Designing a minibinder for a DUF3263 protein

How do you grip a surface where greasy side chains lie among charged ones? This site on a DUF3263 domain-containing protein from Actinomycetes mixes leucines and a tyrosine with arginines and glutamates, so a binder has to bury carbon without stranding charge.

The target sequence: MALSQLDLAVLAVERRTFRRRGEKEQAVRDELDLSATRYYQRLNALLDDPEALAADPVLVGRLRRLRDERTAGRDLDVGPAPRGQRDDRQDPPG

The starting binder, 67 residues with two helices at the interface: SDEIEAIVDRILERFLQAASRIIDEEAAEAEDGDEEEIQRLEDRFLEFVFMPQYDLERLRRFLNSLQ

Every complex here is a model, and every binding outcome is predicted from those models, not measured. Each variant is compared with the parent, the best design so far. Swapped residues belong to the binder, and the residues they touch belong to the target.

Variant 1. What, comes of phenylalanine in place of Leu12 and asparagine in place of Asp24? In the first helix, Leu12 rests on Thr37 and Gln41, while Asp24 touches Arg20 and Arg21, hydrogen-bonding to the latter's backbone. Prediction: improvement. Phe12 also reaches Tyr40, whereas Asn24 only grazes Arg21. Added aromatic packing may explain the gain, and both swaps carry forward.

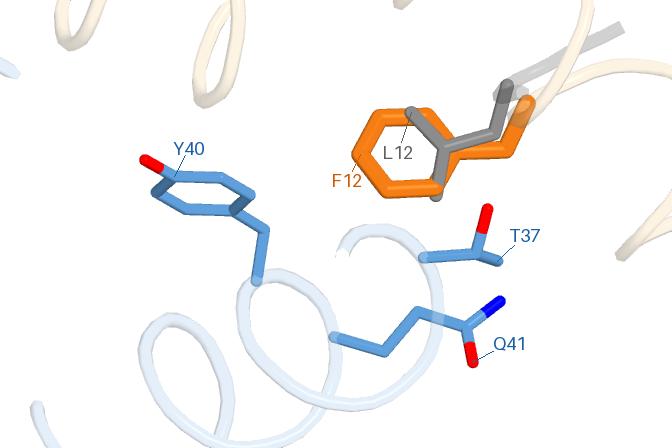
Phenylalanine in place of Leu12 beside Thr37, Tyr40 and Gln41, with old side chains gray, new ones orange and target residues blue. Only one of the repeated predictions is pictured each time, with dashes for its possible hydrogen bonds; the description keeps to bonds found in a majority of the models.

Variant 2. Is affinity gained or lost with serine in place of Leu16 and valine in place of Phe50? Leu16 lies against Ala36, Thr37 and Tyr40; Phe50, in the second helix, against Leu43, Asn44, Leu47 and Arg67. Prediction: a large loss. The model finds no reliable placement for the binder, probably because two hydrophobic anchors shrink at once.

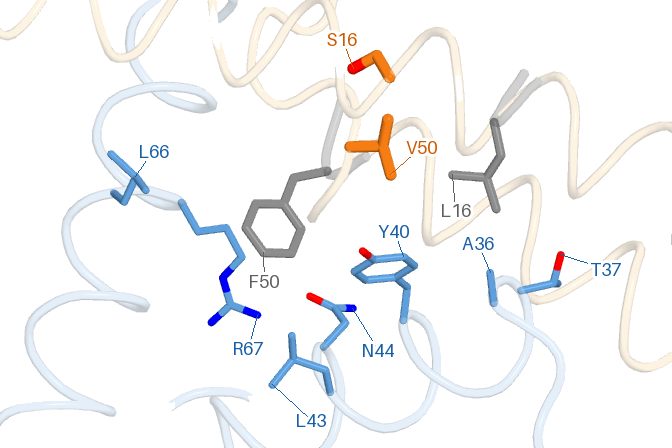
Serine at 16 and valine at 50, with the target's Ala36, Tyr40, Leu43 and Arg67.

Variant 3. Is binding better or worse with tryptophan in place of Phe50 and glutamine in place of both Glu13 and Arg60? Phe50 sits on its leucine-lined patch, while Glu13 and Arg60 just brush Thr37 and Gln41, respectively. Prediction: far worse. No dependable binding arrangement emerges. Tryptophan may be too bulky, though it is not tested alone.

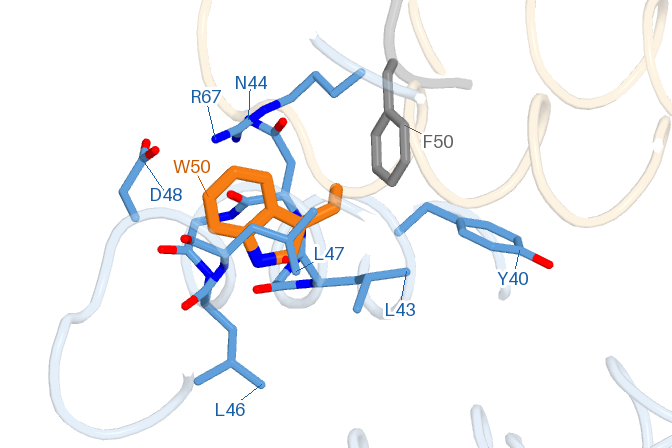
Tryptophan at 50, overlaid on the parent's pose near the target's Leu43, Asn44, Leu47 and Arg67.

Variant 4. What follows from proline in place of Glu31, glutamate in place of Asp32 and serine in place of Pro52? The first two occupy the loop, the third the second helix, and none holds a lasting contact. Prediction: improvement. Pro31 and Glu32 skim Arg19, and the binder's Ser20 and Asn24 form hydrogen bonds to Glu25 and the Arg21 backbone, respectively. Proline may suit a loop better than a helix. All three swaps join the parent.

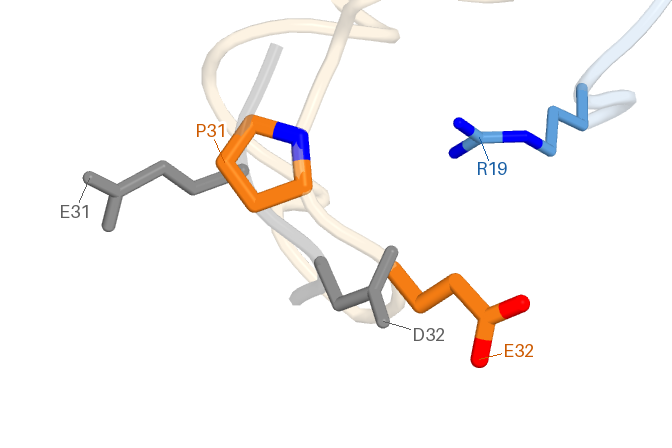
Proline at 31 and glutamate at 32 near the target's Arg19.

Variant 5. Does affinity rise or fall with aspartate in place of Gln39 and tyrosine in place of Phe50? Gln39 lightly touches Thr17 and Arg62; Phe50 now meets Leu47, Leu66 and Arg67. Prediction: it falls sharply. Asp39 only grazes Thr17, and Tyr50 loses Leu66. A hydroxyl may be costly to bury among leucines.

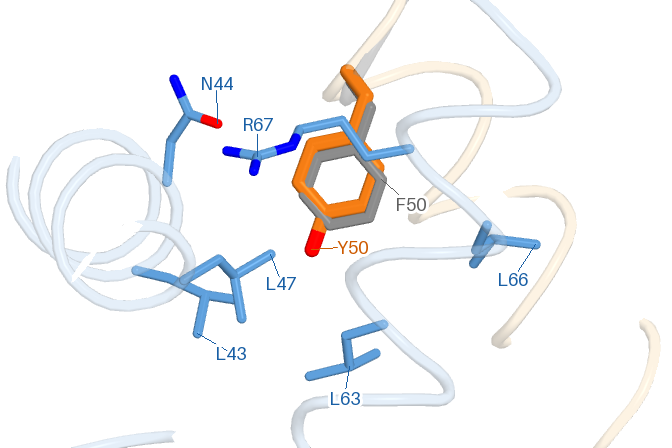
Tyrosine at 50 among the target's Leu43, Leu47, Leu66 and Arg67.

Variant 6. Does tyrosine in place of both Asn24 and Ala28 help or hurt binding? Asn24 lies on Arg21 and hydrogen-bonds to its backbone, while Ala28 scarcely reaches Arg19. Prediction: it hurts. Both rings contact Arg21, and Tyr28 adds Arg20, but the backbone bond disappears, as does the salt bridge from the binder's Glu42 to Arg21. The rings may crowd this target loop.

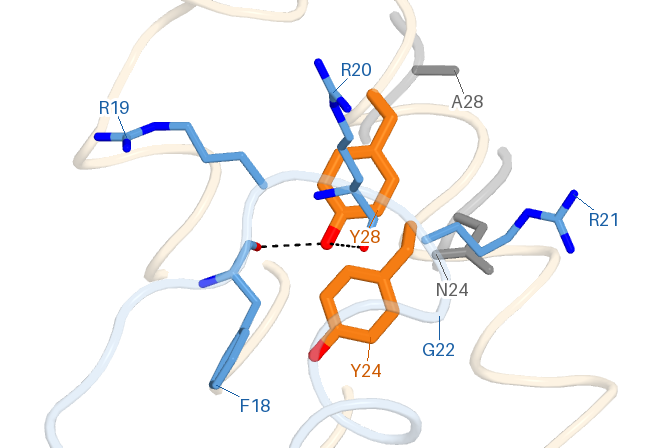
Tyrosines at 24 and 28 beside the target's Arg19, Arg20 and Arg21.

Variant 7. What is the effect of glutamine in place of Glu32 and valine in place of Leu46? Glu32 skims Arg19, and Leu46 presses on Tyr40. Prediction: decline. Gln32 makes no lasting contact, and Val46 gives up Tyr40 for faint touches on Leu63 and Leu66. Valine is probably too short for this spot.

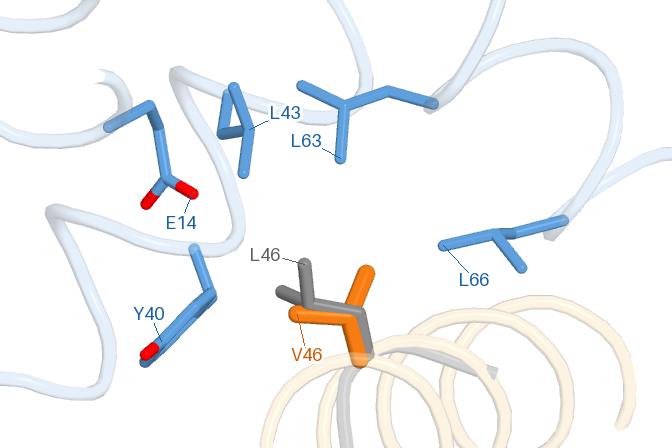
Valine at 46 with the target's Tyr40, Leu63 and Leu66.

Variant 8. Is affinity gained or lost with tyrosine in place of Phe12 and isoleucine in place of Asp43? Phe12 covers Thr37 and Tyr40, while Asp43 pairs with Arg62 and leans on Leu66. Prediction: a large loss. Tyr12 trades Tyr40 for Gln41, and Ile43 keeps Leu66 but cannot form the salt bridge. Either change could be responsible.

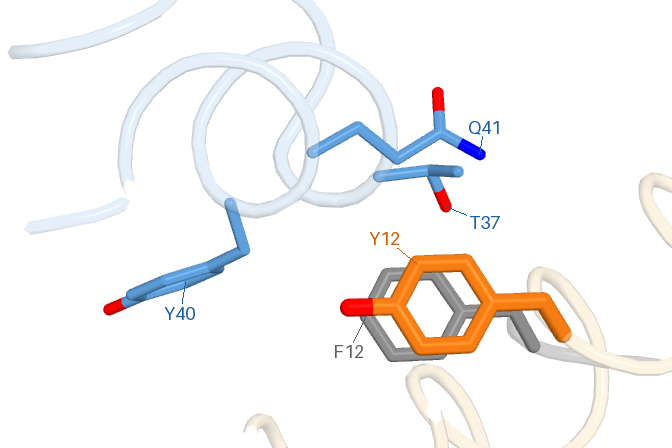
Tyrosine at 12 beside the target's Thr37, Tyr40 and Gln41.

Variant 9. Is binding better or worse with methionine in place of Phe45 and alanine in place of both Ser20 and Leu46? Phe45 and Leu46 meet Tyr40, Phe45 and Ser20 touch Arg21, and Ser20 hydrogen-bonds to Glu25. Prediction: far worse. The binder shifts, Ala20 loses the hydrogen bond, and neither Met45 nor Ala46 holds Tyr40. Thinner packing around that ring is a likely contributor.

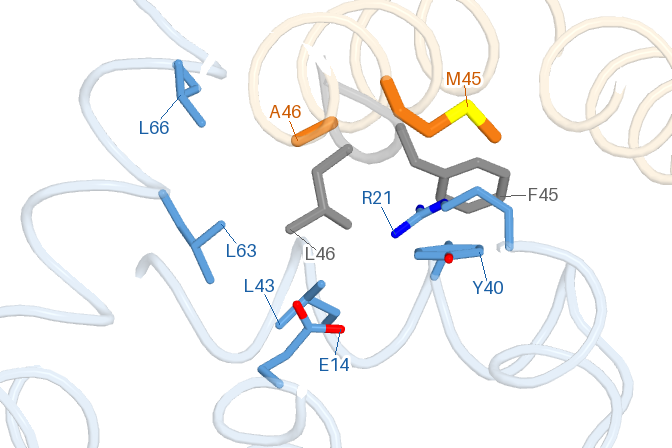
Methionine at 45 and alanine at 46 near the target's Arg21, Tyr40 and Leu66.

Variant 10. What comes of valine in place of Leu16, aspartate in place of Glu42 and lysine in place of Arg61? Leu16 touches Ala36 and Tyr40, Glu42 bridges Arg21 and Lys24, and Arg61 has no regular partner. Prediction: decline. Asp42 keeps both salt bridges and Lys61 stays free, but Val16 and the binder's Phe12 lose Tyr40, which points toward the shortened leucine.

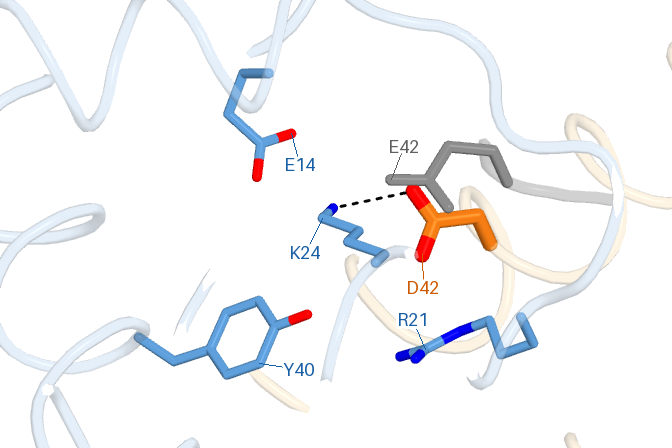
Aspartate at 42 among the target's Glu14, Arg21 and Lys24.

Variant 11. Does affinity rise or fall with serine in place of Asn24, glutamine in place of Glu32 and asparagine in place of Asp55? Asn24 bonds to the Arg21 backbone, Glu32 brushes Arg19, and Asp55 pairs with Arg74. Prediction: neither; it looks about equal, and the parent stays. Ser24 hardly touches Arg21 and the other two let go, suggesting these polar contacts are dispensable. That also makes valine the likelier cause in variant 7.

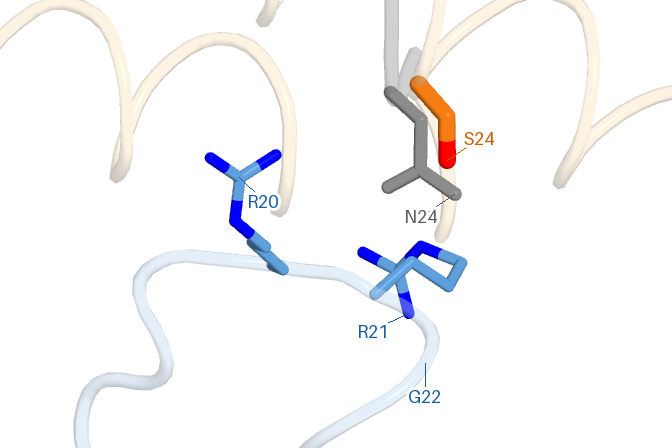
Serine at 24 beside the target's Arg20, Arg21 and Gly22.

Variant 12. Is binding stronger or weaker with isoleucine in place of Leu16, valine in place of Asp43 and tyrosine in place of Phe50? The outgoing residues' partners include Tyr40, Arg62 and Leu66, respectively. Prediction: much weaker. Each of those contacts vanishes, echoing earlier swaps at these positions, so the cost may be shared.

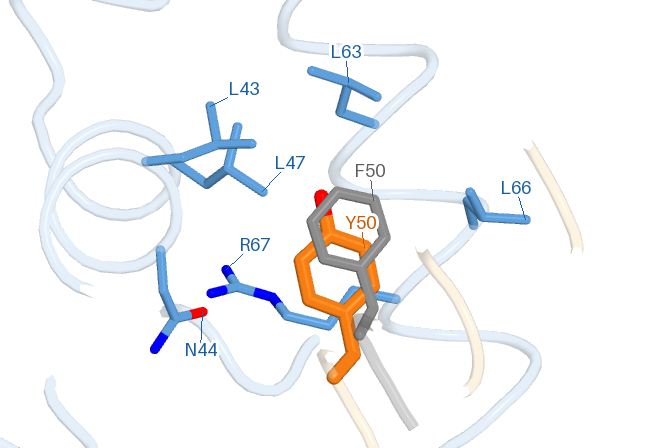
Tyrosine at 50 with the target's Leu47, Leu63, Leu66 and Arg67.

Variant 13. What follows from lysine in place of Arg44 and arginine in place of Glu47? Arg44 has no steady partner, while Glu47 lies on Leu66 and pairs with Arg70. Prediction: improvement. Lys44 remains unengaged, and Arg47 keeps Leu66 but pairs with Glu69. The binder's Tyr54 now settles on Arg70, and its Phe50 regains Leu43. Switching charge partners may allow snugger packing, and both swaps are kept.

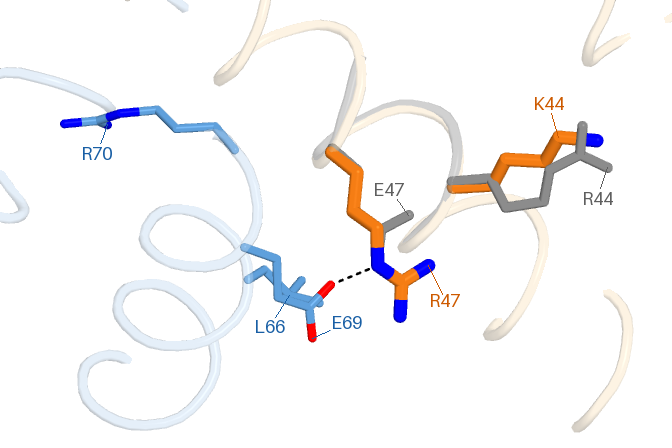
Lysine at 44 and arginine at 47, with the target's Leu66, Glu69 and Arg70.

Variant 14. Is affinity gained or lost with alanine in place of Leu16, histidine in place of Ile23 and tyrosine in place of Arg58? Leu16 spans Ala36, Thr37 and Tyr40, Ile23 rests on Arg21, and Arg58 is unengaged. Prediction: a large loss. His23 adds a hydrogen bond to Arg21, but neither Ala16 nor Tyr58 holds the target. The missing leucine probably outweighs the new bond.

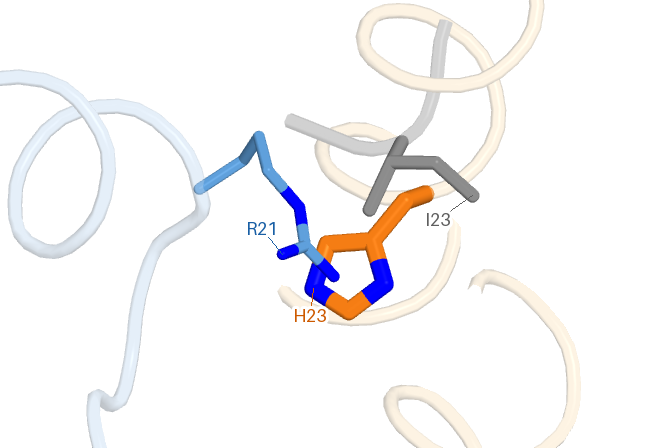
Histidine at 23 beside the target's Arg21.

Variant 15. Is binding better or worse with glutamate in place of Ala28 and glutamine in place of Phe50? Ala28 grazes Arg20, while Phe50 nestles among Leu43, Leu47, Leu66 and Arg67. Prediction: far worse. Glu28 finds no partner. Gln50 hydrogen-bonds to the backbone of Leu63 and Arg67 but leaves Leu43 and Leu47, apparently a poor exchange for hydrophobic burial.

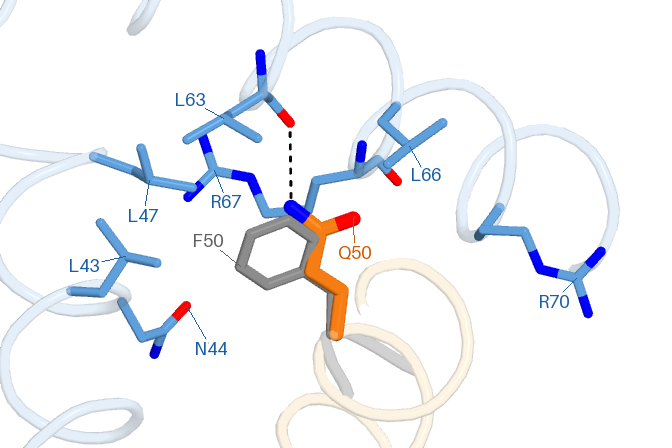
Glutamine at 50 among the target's Leu43, Leu47, Leu63 and Arg67.

Variant 16. What comes of tryptophan in place of Phe12 and glutamate in place of both Asn24 and Arg47? Phe12 covers Thr37, Tyr40 and Gln41, Asn24 bonds to the Arg21 backbone, and Arg47 pairs with Glu69. Prediction: steep decline. Glu24 pairs with Arg20, Glu47 returns to Arg70, and Trp12 keeps the old ring's partners. However, the binder's Leu16 loses Ala36 and Tyr40, perhaps displaced by the larger ring.

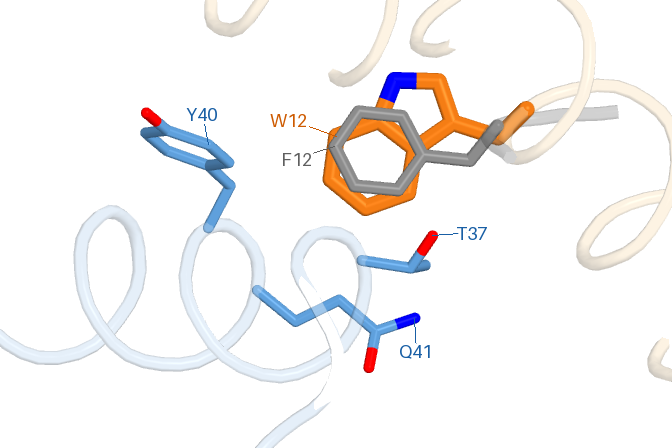
Tryptophan at 12 against the target's Thr37, Tyr40 and Gln41.

Variant 17. Does affinity rise or fall with glycine in place of Ser20, tyrosine in place of Glu42 and glutamine in place of Tyr54? Ser20 bonds to Glu25, Glu42 bridges Arg21 and Lys24, and Tyr54 lies on Arg70 and Thr71. Prediction: it falls sharply. Gly20 hardly touches Arg21, Tyr42 hydrogen-bonds to Glu14 and Lys24, and Gln54 to Arg70. Those bonds may not repay the lost salt bridges and packing, and glycine could loosen the helix.

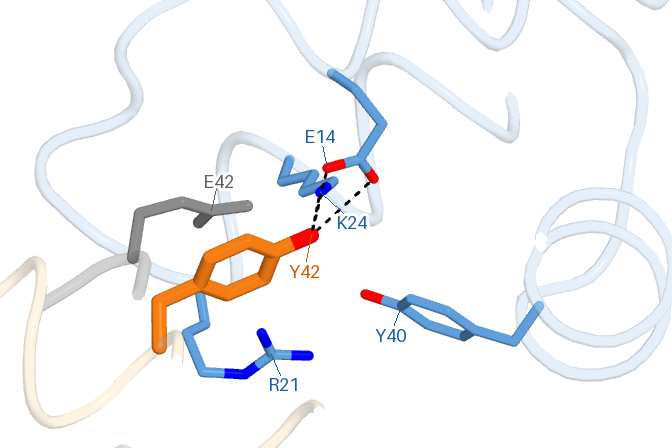
Tyrosine at 42 among the target's Glu14, Arg21 and Lys24.

The best design overall is variant 13, which inherits the swaps of variants 1 and 4. It has a confidently modelled interface and is predicted to bind far better than the starting binder.

Its sequence: SDEIEAIVDRIFERFLQAASRIINEEAAEAPEGDEEEIQRLEDKFLRFVFMSQYDLERLRRFLNSLQ

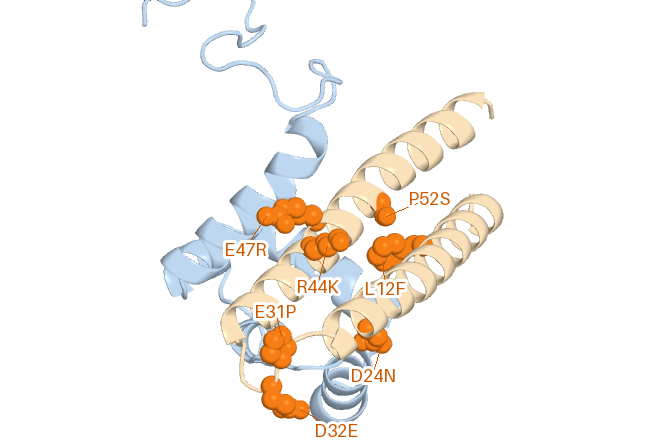
The final complex, with the target pale blue, the binder pale orange and side chains that differ from the start as orange spheres.

So what does this target want? Since the swaps always come in groups, preferences at single positions are inferences. The predictions favor hydrophobic cover for the target's Tyr40, supplied by the binder's Phe12, Leu16, Phe45, Leu46 and Val49, along with Phe50 against the target's Leu43, Leu47 and Leu66. Around this core they favor an acid at 42 for the target's Arg21 and Lys24, aspartate at 43 for its Arg62, arginine at 47 for its Glu69, serine at 20 for its Glu25 and tyrosine at 54 for its Arg70. The binder's polar contacts at 24, 32 and 55 look more forgiving.

The predictions argue against shrinking or reshaping the binder's Leu16 and Leu46, enlarging its Phe12, replacing its Phe50, or putting bulky rings at both 24 and 28. In these models, new hydrogen bonds and salt bridges do not rescue a variant that gives up core packing.